Researcher: A glutamate on one helix of the target meets the backbone at the very start of our 63-residue minibinder. The target is a MarR DNA-binding transcription regulator from Actinomycetes.

Its sequence is: MNKTIADHPEEFRYLILALQRQGNRQLNNLFAQLDLTNSQAEAIEVIGAYGPMSTREVGDYLVCESGSPSRLLTTLASKGLTITSQSTTDKRATLHALTPAGREMVAAITNLKKNFDDSIGDALTHALSAHPEDILTQLTCLLTDPSLSAAMKKRYPHLFDKL

The starting binder is: MLFKKLRELFGSPDKAIKGIVIFFMARKALLQGDPEYKKIIEEAAKENPEAAKEMLKYLEKKR

Here is the predicted structure of the unmutated complex.
Amino acid sequence: MNKTIADHPEEFRYLILALQRQGNRQLNNLFAQLDLTNSQAEAIEVIGAYGPMSTREVGDYLVCESGSPSRLLTTLASKGLTITSQSTTDKRATLHALTPAGREMVAAITNLKKNFDDSIGDALTHALSAHPEDILTQLTCLLTDPSLSAAMKKRYPHLFDKL
Amino acid sequence: MLFKKLRELFGSPDKAIKGIVIFFMARKALLQGDPEYKKIIEEAAKENPEAAKEMLKYLEKKR
């Protein structure tokens, strides 16, 4: 192997950032039909899988939300998707659990994102096959958002040479 | 669970997902005080009256 990703750390770092922003945009658009952001959908899934759980515990699981999820969780409760109670073991802790509507929402989220996840799997299969030893080009193949692609092409035009 | 009943009534998971989206649109309208919230379900599920009936039943349950 004559090239390694280790020789191109800035390109790798920015590809990861661009792909994260692309995924967040795509999932926000997808979940908008459920009146949810991507972070709200993640929190509902986490609470459904591991709840009842405290605000801090929810925050410890979340990938898509930085910082404390207090405002996020207040919004979910206001939408009637979660209900709160006081912890019996820590009087200062608020526990979050799904309502019946919240459980229906988990089912909707899971099924709605399956096609999104399958699409990523198909794109990865193609990228791995087309560029078997070139991880930077493989990652660049996954970047389809027009504005993020344009920004990356301005900085690193050579990433797009084999596309 | 409403999603499970919709799968049975529509005969496919894809149609059941569309039904759940319609349900949550109507639920949002109800929570906002829109008196026409039932029409959202009735118009979108007019070809499956039993599915519309189940959605309305769940919508009017205590949340």

Modeller: That is the target's Glu104, and the binder's second helix lies across the surface beside it. The structures and binding effects we discuss are all computed, so experiments might tell a different story. Every mutation is in the binder, and each mutant is compared with its parent, the best design so far.

Researcher: Take p.Ile20Met with p.Arg27Trp. Ile20 rests on the target's Ala108, while Arg27 touches target Ala101 and hydrogen-bonds to the target backbone at Lys79 and Gly80. What happens?

Modeller: The predicted effect is negative, and the mutant has no reliable placement on the target. Tryptophan probably cannot reproduce arginine's spread of hydrogen-bond donors, though the flexible methionine may also contribute.

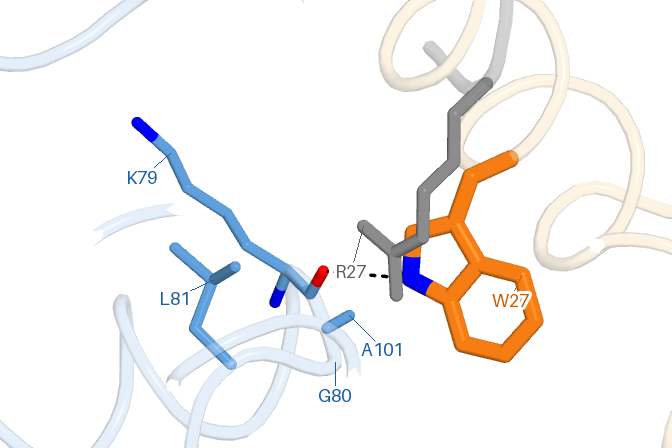
The p.Arg27Trp site, with the old side chain gray, the new one orange, and target Lys79, Gly80, Leu81 and Ala101 blue. Only one of the repeated predictions is pictured each time, with dashes for its possible hydrogen bonds; only those that persist from model to model count as bonds in the text.

Researcher: What about p.Ile20Val with p.Lys28Arg? Ile20 covers target Ala108, and Lys28 forms a salt bridge with target Asp35.

Modeller: This pair has a negative predicted effect. Its binding geometry is uncertain. Valine may fall short of the small alanine, or arginine may present its charge in a less suitable shape, but the two cannot be separated.

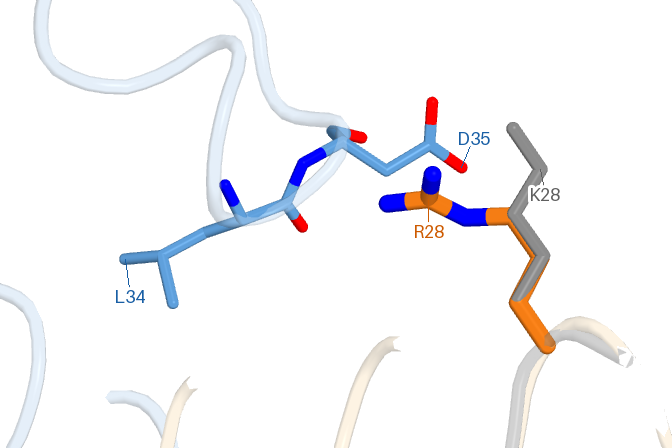
The p.Lys28Arg mutation, overlaid on the parent's pose, beside target Leu34 and Asp35.

Researcher: And p.Phe24Arg alone? The phenylalanine lies against the target's Ala101, Glu104 and Met105.

Modeller: The prediction is negative, with no dependable docking. Although arginine could in principle pair with the glutamate, this patch probably prefers a flat, nonpolar ring over its carbon-rich surface.

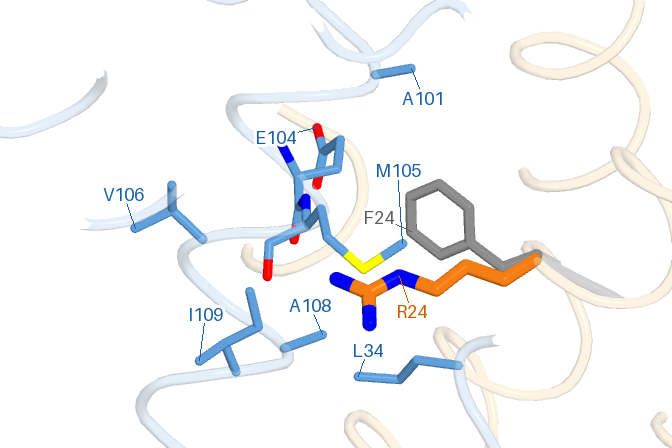
The p.Phe24Arg mutation, overlaid on the parent's pose, among target residues including Leu34, Ala101, Glu104 and Met105.

Researcher: Suppose that ring gives way to an acid, p.Phe24Asp, together with p.Met1Lys. Both original residues touch target Glu104.

Modeller: The effect is predicted to be negative, and the interface is unresolved. Aspartate removes the ring and would bring like charges together. That fits a nonpolar preference at position 24, though the lysine's share is unknown.

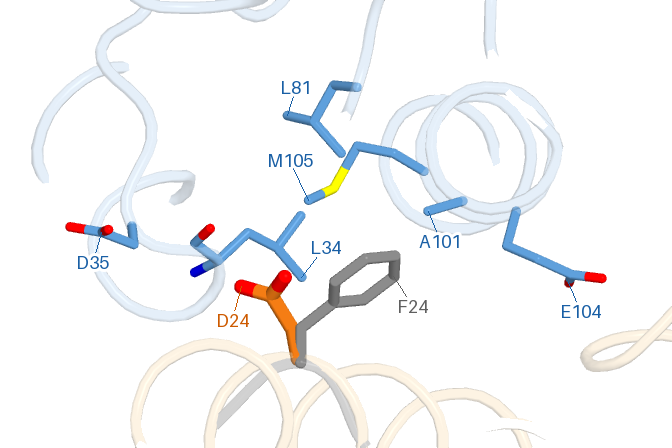
The p.Phe24Asp mutation on the parent's pose, with target residues including Ala101, Glu104 and Met105.

Researcher: How does p.Leu2Phe with p.Arg27Phe fare? Leu2 meets target Glu104 through packing and a backbone hydrogen bond, and Arg27 bonds to the target backbone.

Modeller: It comes out negative in the prediction, without a trustworthy arrangement. Phenylalanine's side chain has no donor to replace arginine's, a plausible cost, and extra bulk at position 2 could add to it.

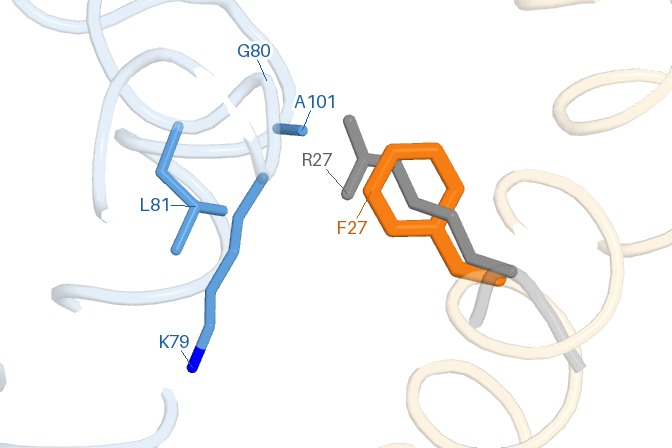
The p.Arg27Phe mutation on the parent's pose, near target Lys79, Gly80, Leu81 and Ala101.

Researcher: Consider p.Phe3Tyr with p.Arg27Tyr, which replaces the same arginine. Phe3 sits against target Ala107 and Asn111, and its backbone bonds to target Glu104.

Modeller: The predicted effect is negative, and no new contacts can be assigned. One tyrosine hydroxyl may be a poor substitute for arginine's donors, while the other may be costly to bury.

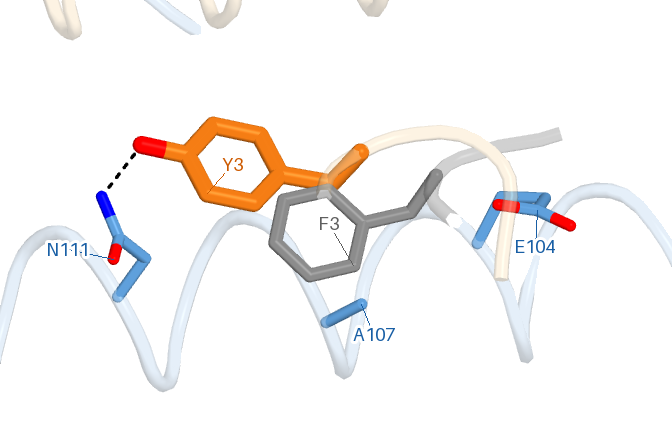
The p.Phe3Tyr site with target Glu104, Ala107 and Asn111.

Researcher: What of p.Met1Tyr with p.Val21Asn? Met1 leans on target Glu104, and Val21 on target Gln33.

Modeller: Together they have a negative predicted effect, leaving the binder's position in doubt. Asparagine is more polar than valine and a poor helix former, but the tyrosine could also be responsible.

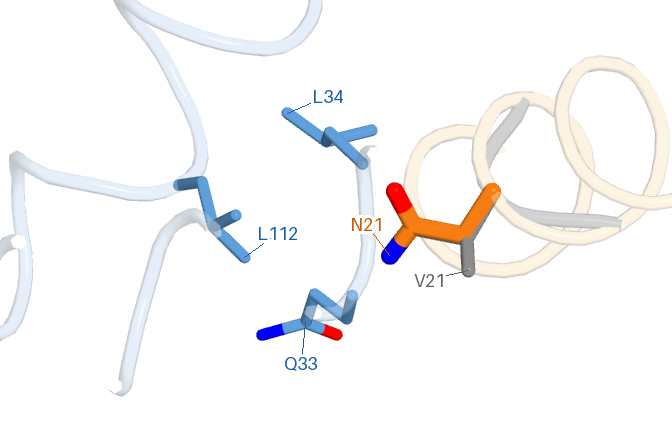
The p.Val21Asn mutation, superposed on the parent's pose, with target Gln33, Leu34 and Leu112.

Researcher: And p.Val21His, changing only the residue that touches target Gln33?

Modeller: Its predicted effect is negative, with no convincing complex. Here position 21 alone is responsible. I infer that a compact nonpolar group fits against the glutamine better than a larger, polar ring.

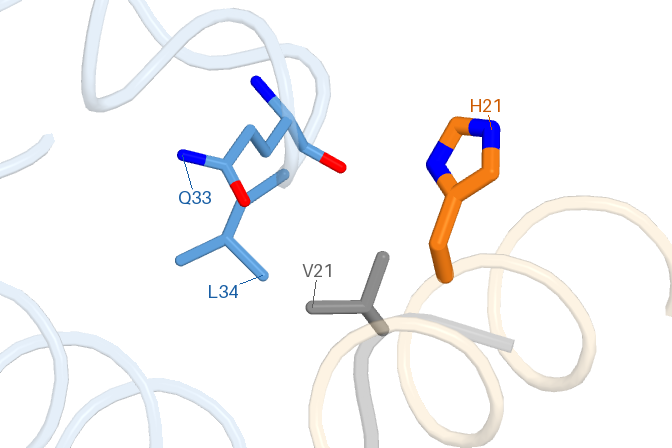
The p.Val21His site beside target Gln33 and Leu34.

Researcher: Now p.Phe3Trp with p.Arg27Tyr. Phe3 covers target Ala107 and Asn111, and Arg27 reaches the backbone of target Lys79 and Gly80.

Modeller: The computed effect is negative, and the docking is unreliable. Tryptophan may be too large for that surface, although losing the arginine could be enough to explain it.

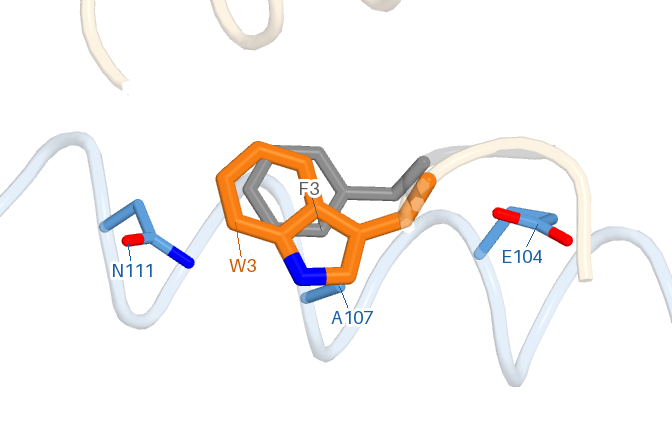
The p.Phe3Trp mutation on the parent's pose, with target Glu104, Ala107 and Asn111.

Researcher: In the fourth helix, what do p.Tyr58Trp and p.Lys62Asn do? Tyr58 only grazes target Glu104, and Lys62 has no lasting contact.

Modeller: Their predicted effect is positive, and both pass into the new parent. Trp58 lies against the target's Pro100, Ala101 and Glu104, while Asn62 just brushes that proline. The broader ring probably covers surface that tyrosine leaves open, though neither mutation is seen alone.

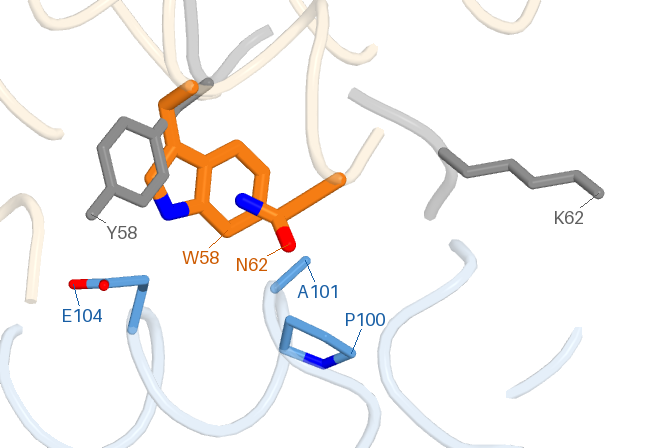
The p.Tyr58Trp and p.Lys62Asn sites with target Pro100, Ala101 and Glu104.

Researcher: On that parent, take p.Leu2Phe with p.Arg27Tyr. Leu2 has its backbone bond to target Glu104, and Arg27 its bonds to target Lys79 and Gly80.

Modeller: The effect is negative in the model. Phe2 still touches Glu104 but loses the hydrogen bond. Tyr27 rests on target Gly80 and Ala101, keeping the backbone bond to Gly80 but not Lys79. The binder's Ile17 also loses contact with target Asn111, which suggests that the disturbance spreads along the interface.

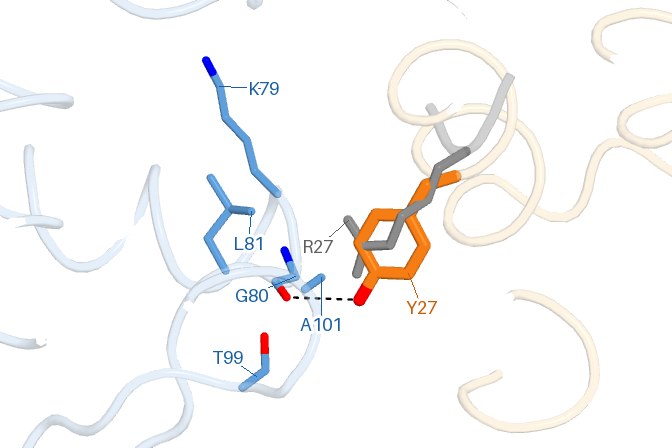
The p.Arg27Tyr site with target Lys79, Gly80, Leu81, Thr99 and Ala101.

Researcher: What does p.Val21Asn do by itself, where valine meets target Gln33?

Modeller: The predicted effect is strongly negative, and no clear binding mode emerges. As with histidine, a polar replacement fares poorly. Glutamine has methylene groups as well as an amide, which may explain why a nonpolar neighbour suits it.

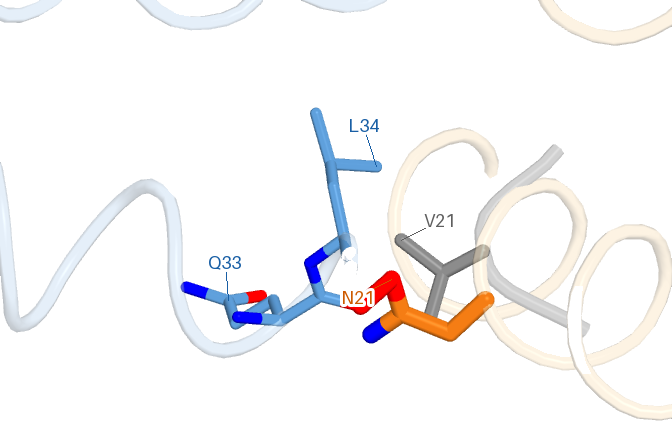
The p.Val21Asn site next to target Gln33 and Leu34.

Researcher: And p.Asp14Pro? Asp14, early in the second helix, hydrogen-bonds to target Asn115.

Modeller: That has a large positive predicted effect, and the mutant becomes the parent. Pro14 makes no persistent target contact, but the binder's Phe24 gains packing against target Leu34. Proline is often tolerated in a helix's first turn, and replacing the aspartate may let this helix settle better, even at the price of a hydrogen bond.

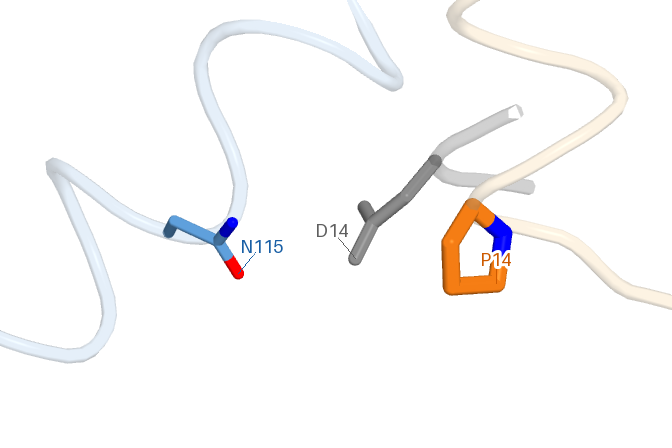
The p.Asp14Pro site with target Asn115.

Researcher: How does this parent respond to p.Phe3Trp with p.Arg27Tyr? Phe3 still lies on target Ala107 and Asn111, and Arg27 still bonds to the target backbone.

Modeller: The prediction is strongly negative, and the binder cannot be placed with confidence. The pair is unfavorable in both backgrounds, perhaps through crowding at position 3, lost hydrogen bonding at 27, or both.

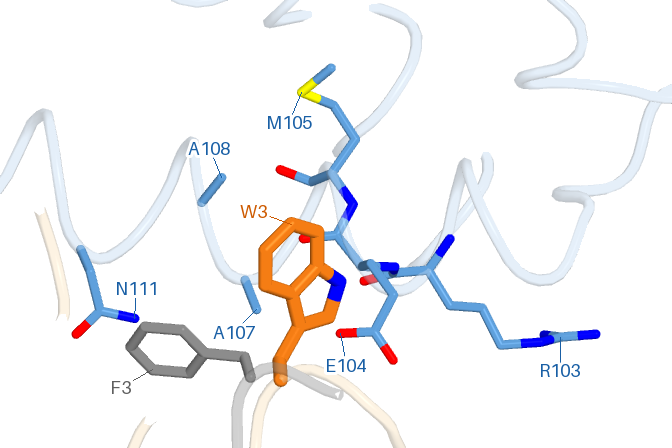
The p.Phe3Trp mutation, overlaid on the parent's pose, among target residues including Glu104, Ala107, Ala108 and Asn111.

Researcher: What about p.Lys57Glu? Lys57 is in the fourth helix and has no regular partner on the target.

Modeller: The predicted effect is about neutral, so the parent keeps its lysine. Glu57 finds no steady partner either, which probably explains why reversing the charge matters so little.

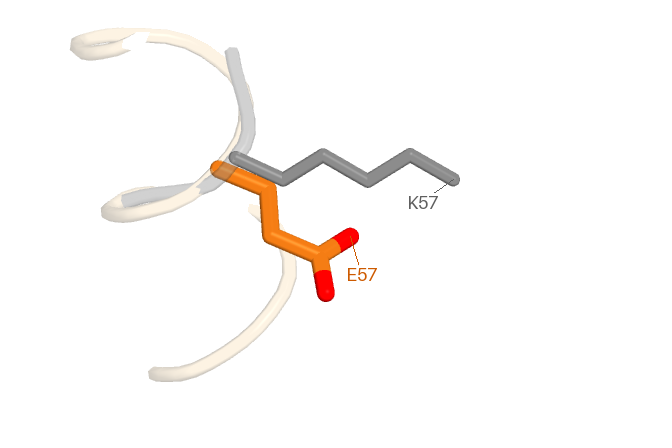
The p.Lys57Glu site, with no target residue close enough to draw.

Researcher: Take p.Phe3Trp with p.Phe24Trp. Phe3 contacts target Ala107 and Asn111, while Phe24 now contacts target Leu34, Glu104 and Met105.

Modeller: A large negative effect is predicted, with no well-defined complex. Both positions stay aromatic, so size or shape probably matters at one or both.

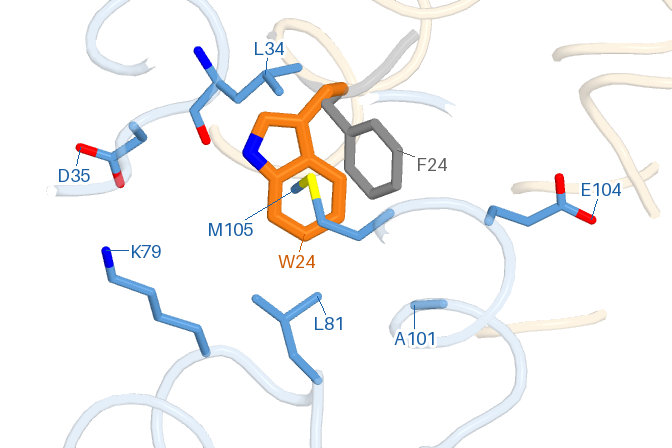
The p.Phe24Trp mutation on the parent's pose, among target residues including Leu34, Glu104 and Met105.

Researcher: And p.Leu2Arg with p.Arg63Ser? Leu2 sits against target Glu104 and bonds to it through the backbone, whereas Arg63 only skims target Ala101.

Modeller: The computed effect is strongly negative, and the new contacts are uncertain. I suspect the leucine because it has more contact to lose, but it is not isolated. Putting a positive charge near the glutamate is evidently no guarantee of a gain.

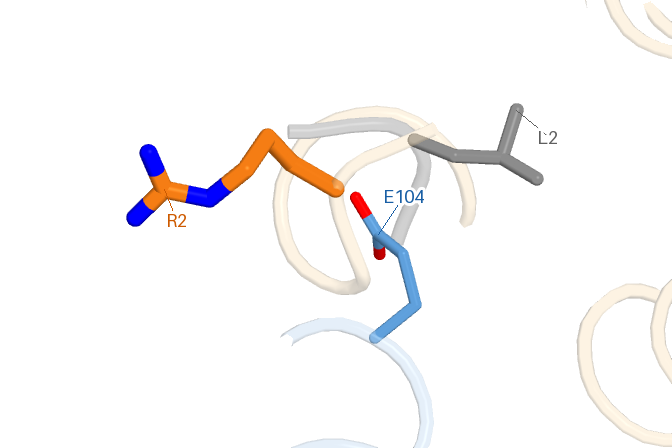
The p.Leu2Arg mutation, superposed on the parent's pose, beside target Glu104.

Researcher: What follows from p.Pro14Glu with p.Met25Lys? Pro14 has no stable target contact, and Met25 lightly touches target Gln33.

Modeller: The predicted effect is positive, and both mutations are carried forward. Glu14 has no steady partner on the target and Lys25 only brushes that glutamine, so the contacts do not explain the gain. Proline itself is evidently not required at position 14.

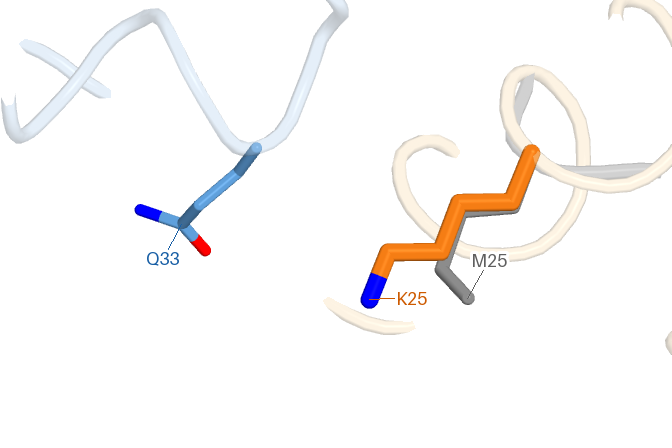
The p.Met25Lys site with target Gln33.

Researcher: Consider p.Leu31Glu with p.Trp58Thr. Leu31 grazes target Lys79, and Trp58 covers target Pro100, Ala101 and Glu104.

Modeller: In the prediction the effect is large and negative, with no credible placement. Threonine is probably too small to cover the tryptophan's patch, though the new charge at position 31 may contribute.

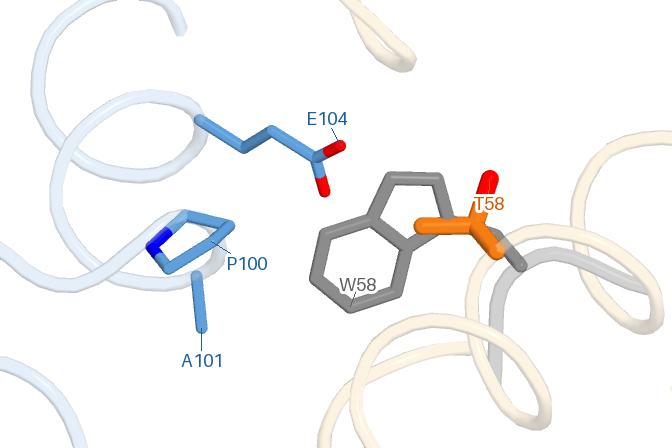
The p.Trp58Thr site with target Pro100, Ala101 and Glu104.

Researcher: Which design ranks best overall?

Modeller: The one carrying p.Asp14Glu, p.Met25Lys, p.Tyr58Trp and p.Lys62Asn relative to the start. It ranks far above the starting binder, and its interface is predicted with confidence.

Its sequence is: MLFKKLRELFGSPEKAIKGIVIFFKARKALLQGDPEYKKIIEEAAKENPEAAKEMLKWLEKNR

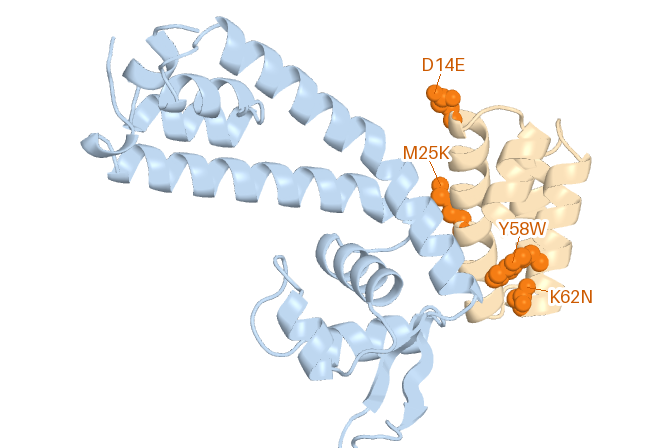
The whole final complex, with the target pale blue, the binder pale orange, and side chains that differ from the start as orange spheres.

Researcher: So what does this target want from a binder?

Modeller: The predictions favor surrounding target Glu104 with backbone hydrogen bonds from the binder's Leu2 and Phe3, and with packing from its Met1, Leu2, Phe24 and Trp58. They favor phenylalanine at 3 and 24 and a broad ring at 58, although the evidence for 3 and 58 comes from paired mutations.

Along the second helix, aliphatic Ile17, Ile20 and Val21 meet target Asn111, Ala108 and Gln33 respectively. Arg27 supplies donors to the target backbone at Lys79 and Gly80, and Lys28 pairs with target Asp35. Binder positions 14, 25 and 57 can carry charge, though designs with proline or glutamate at 14 rank above those with aspartate.

The clearest things to avoid, according to the predictions, are polar residues at 21 and charge at 24. With less certainty about each mutation's share, they also disfavor aromatic replacements for Arg27, larger rings at 3, and giving up Leu2, Ile20 or Trp58.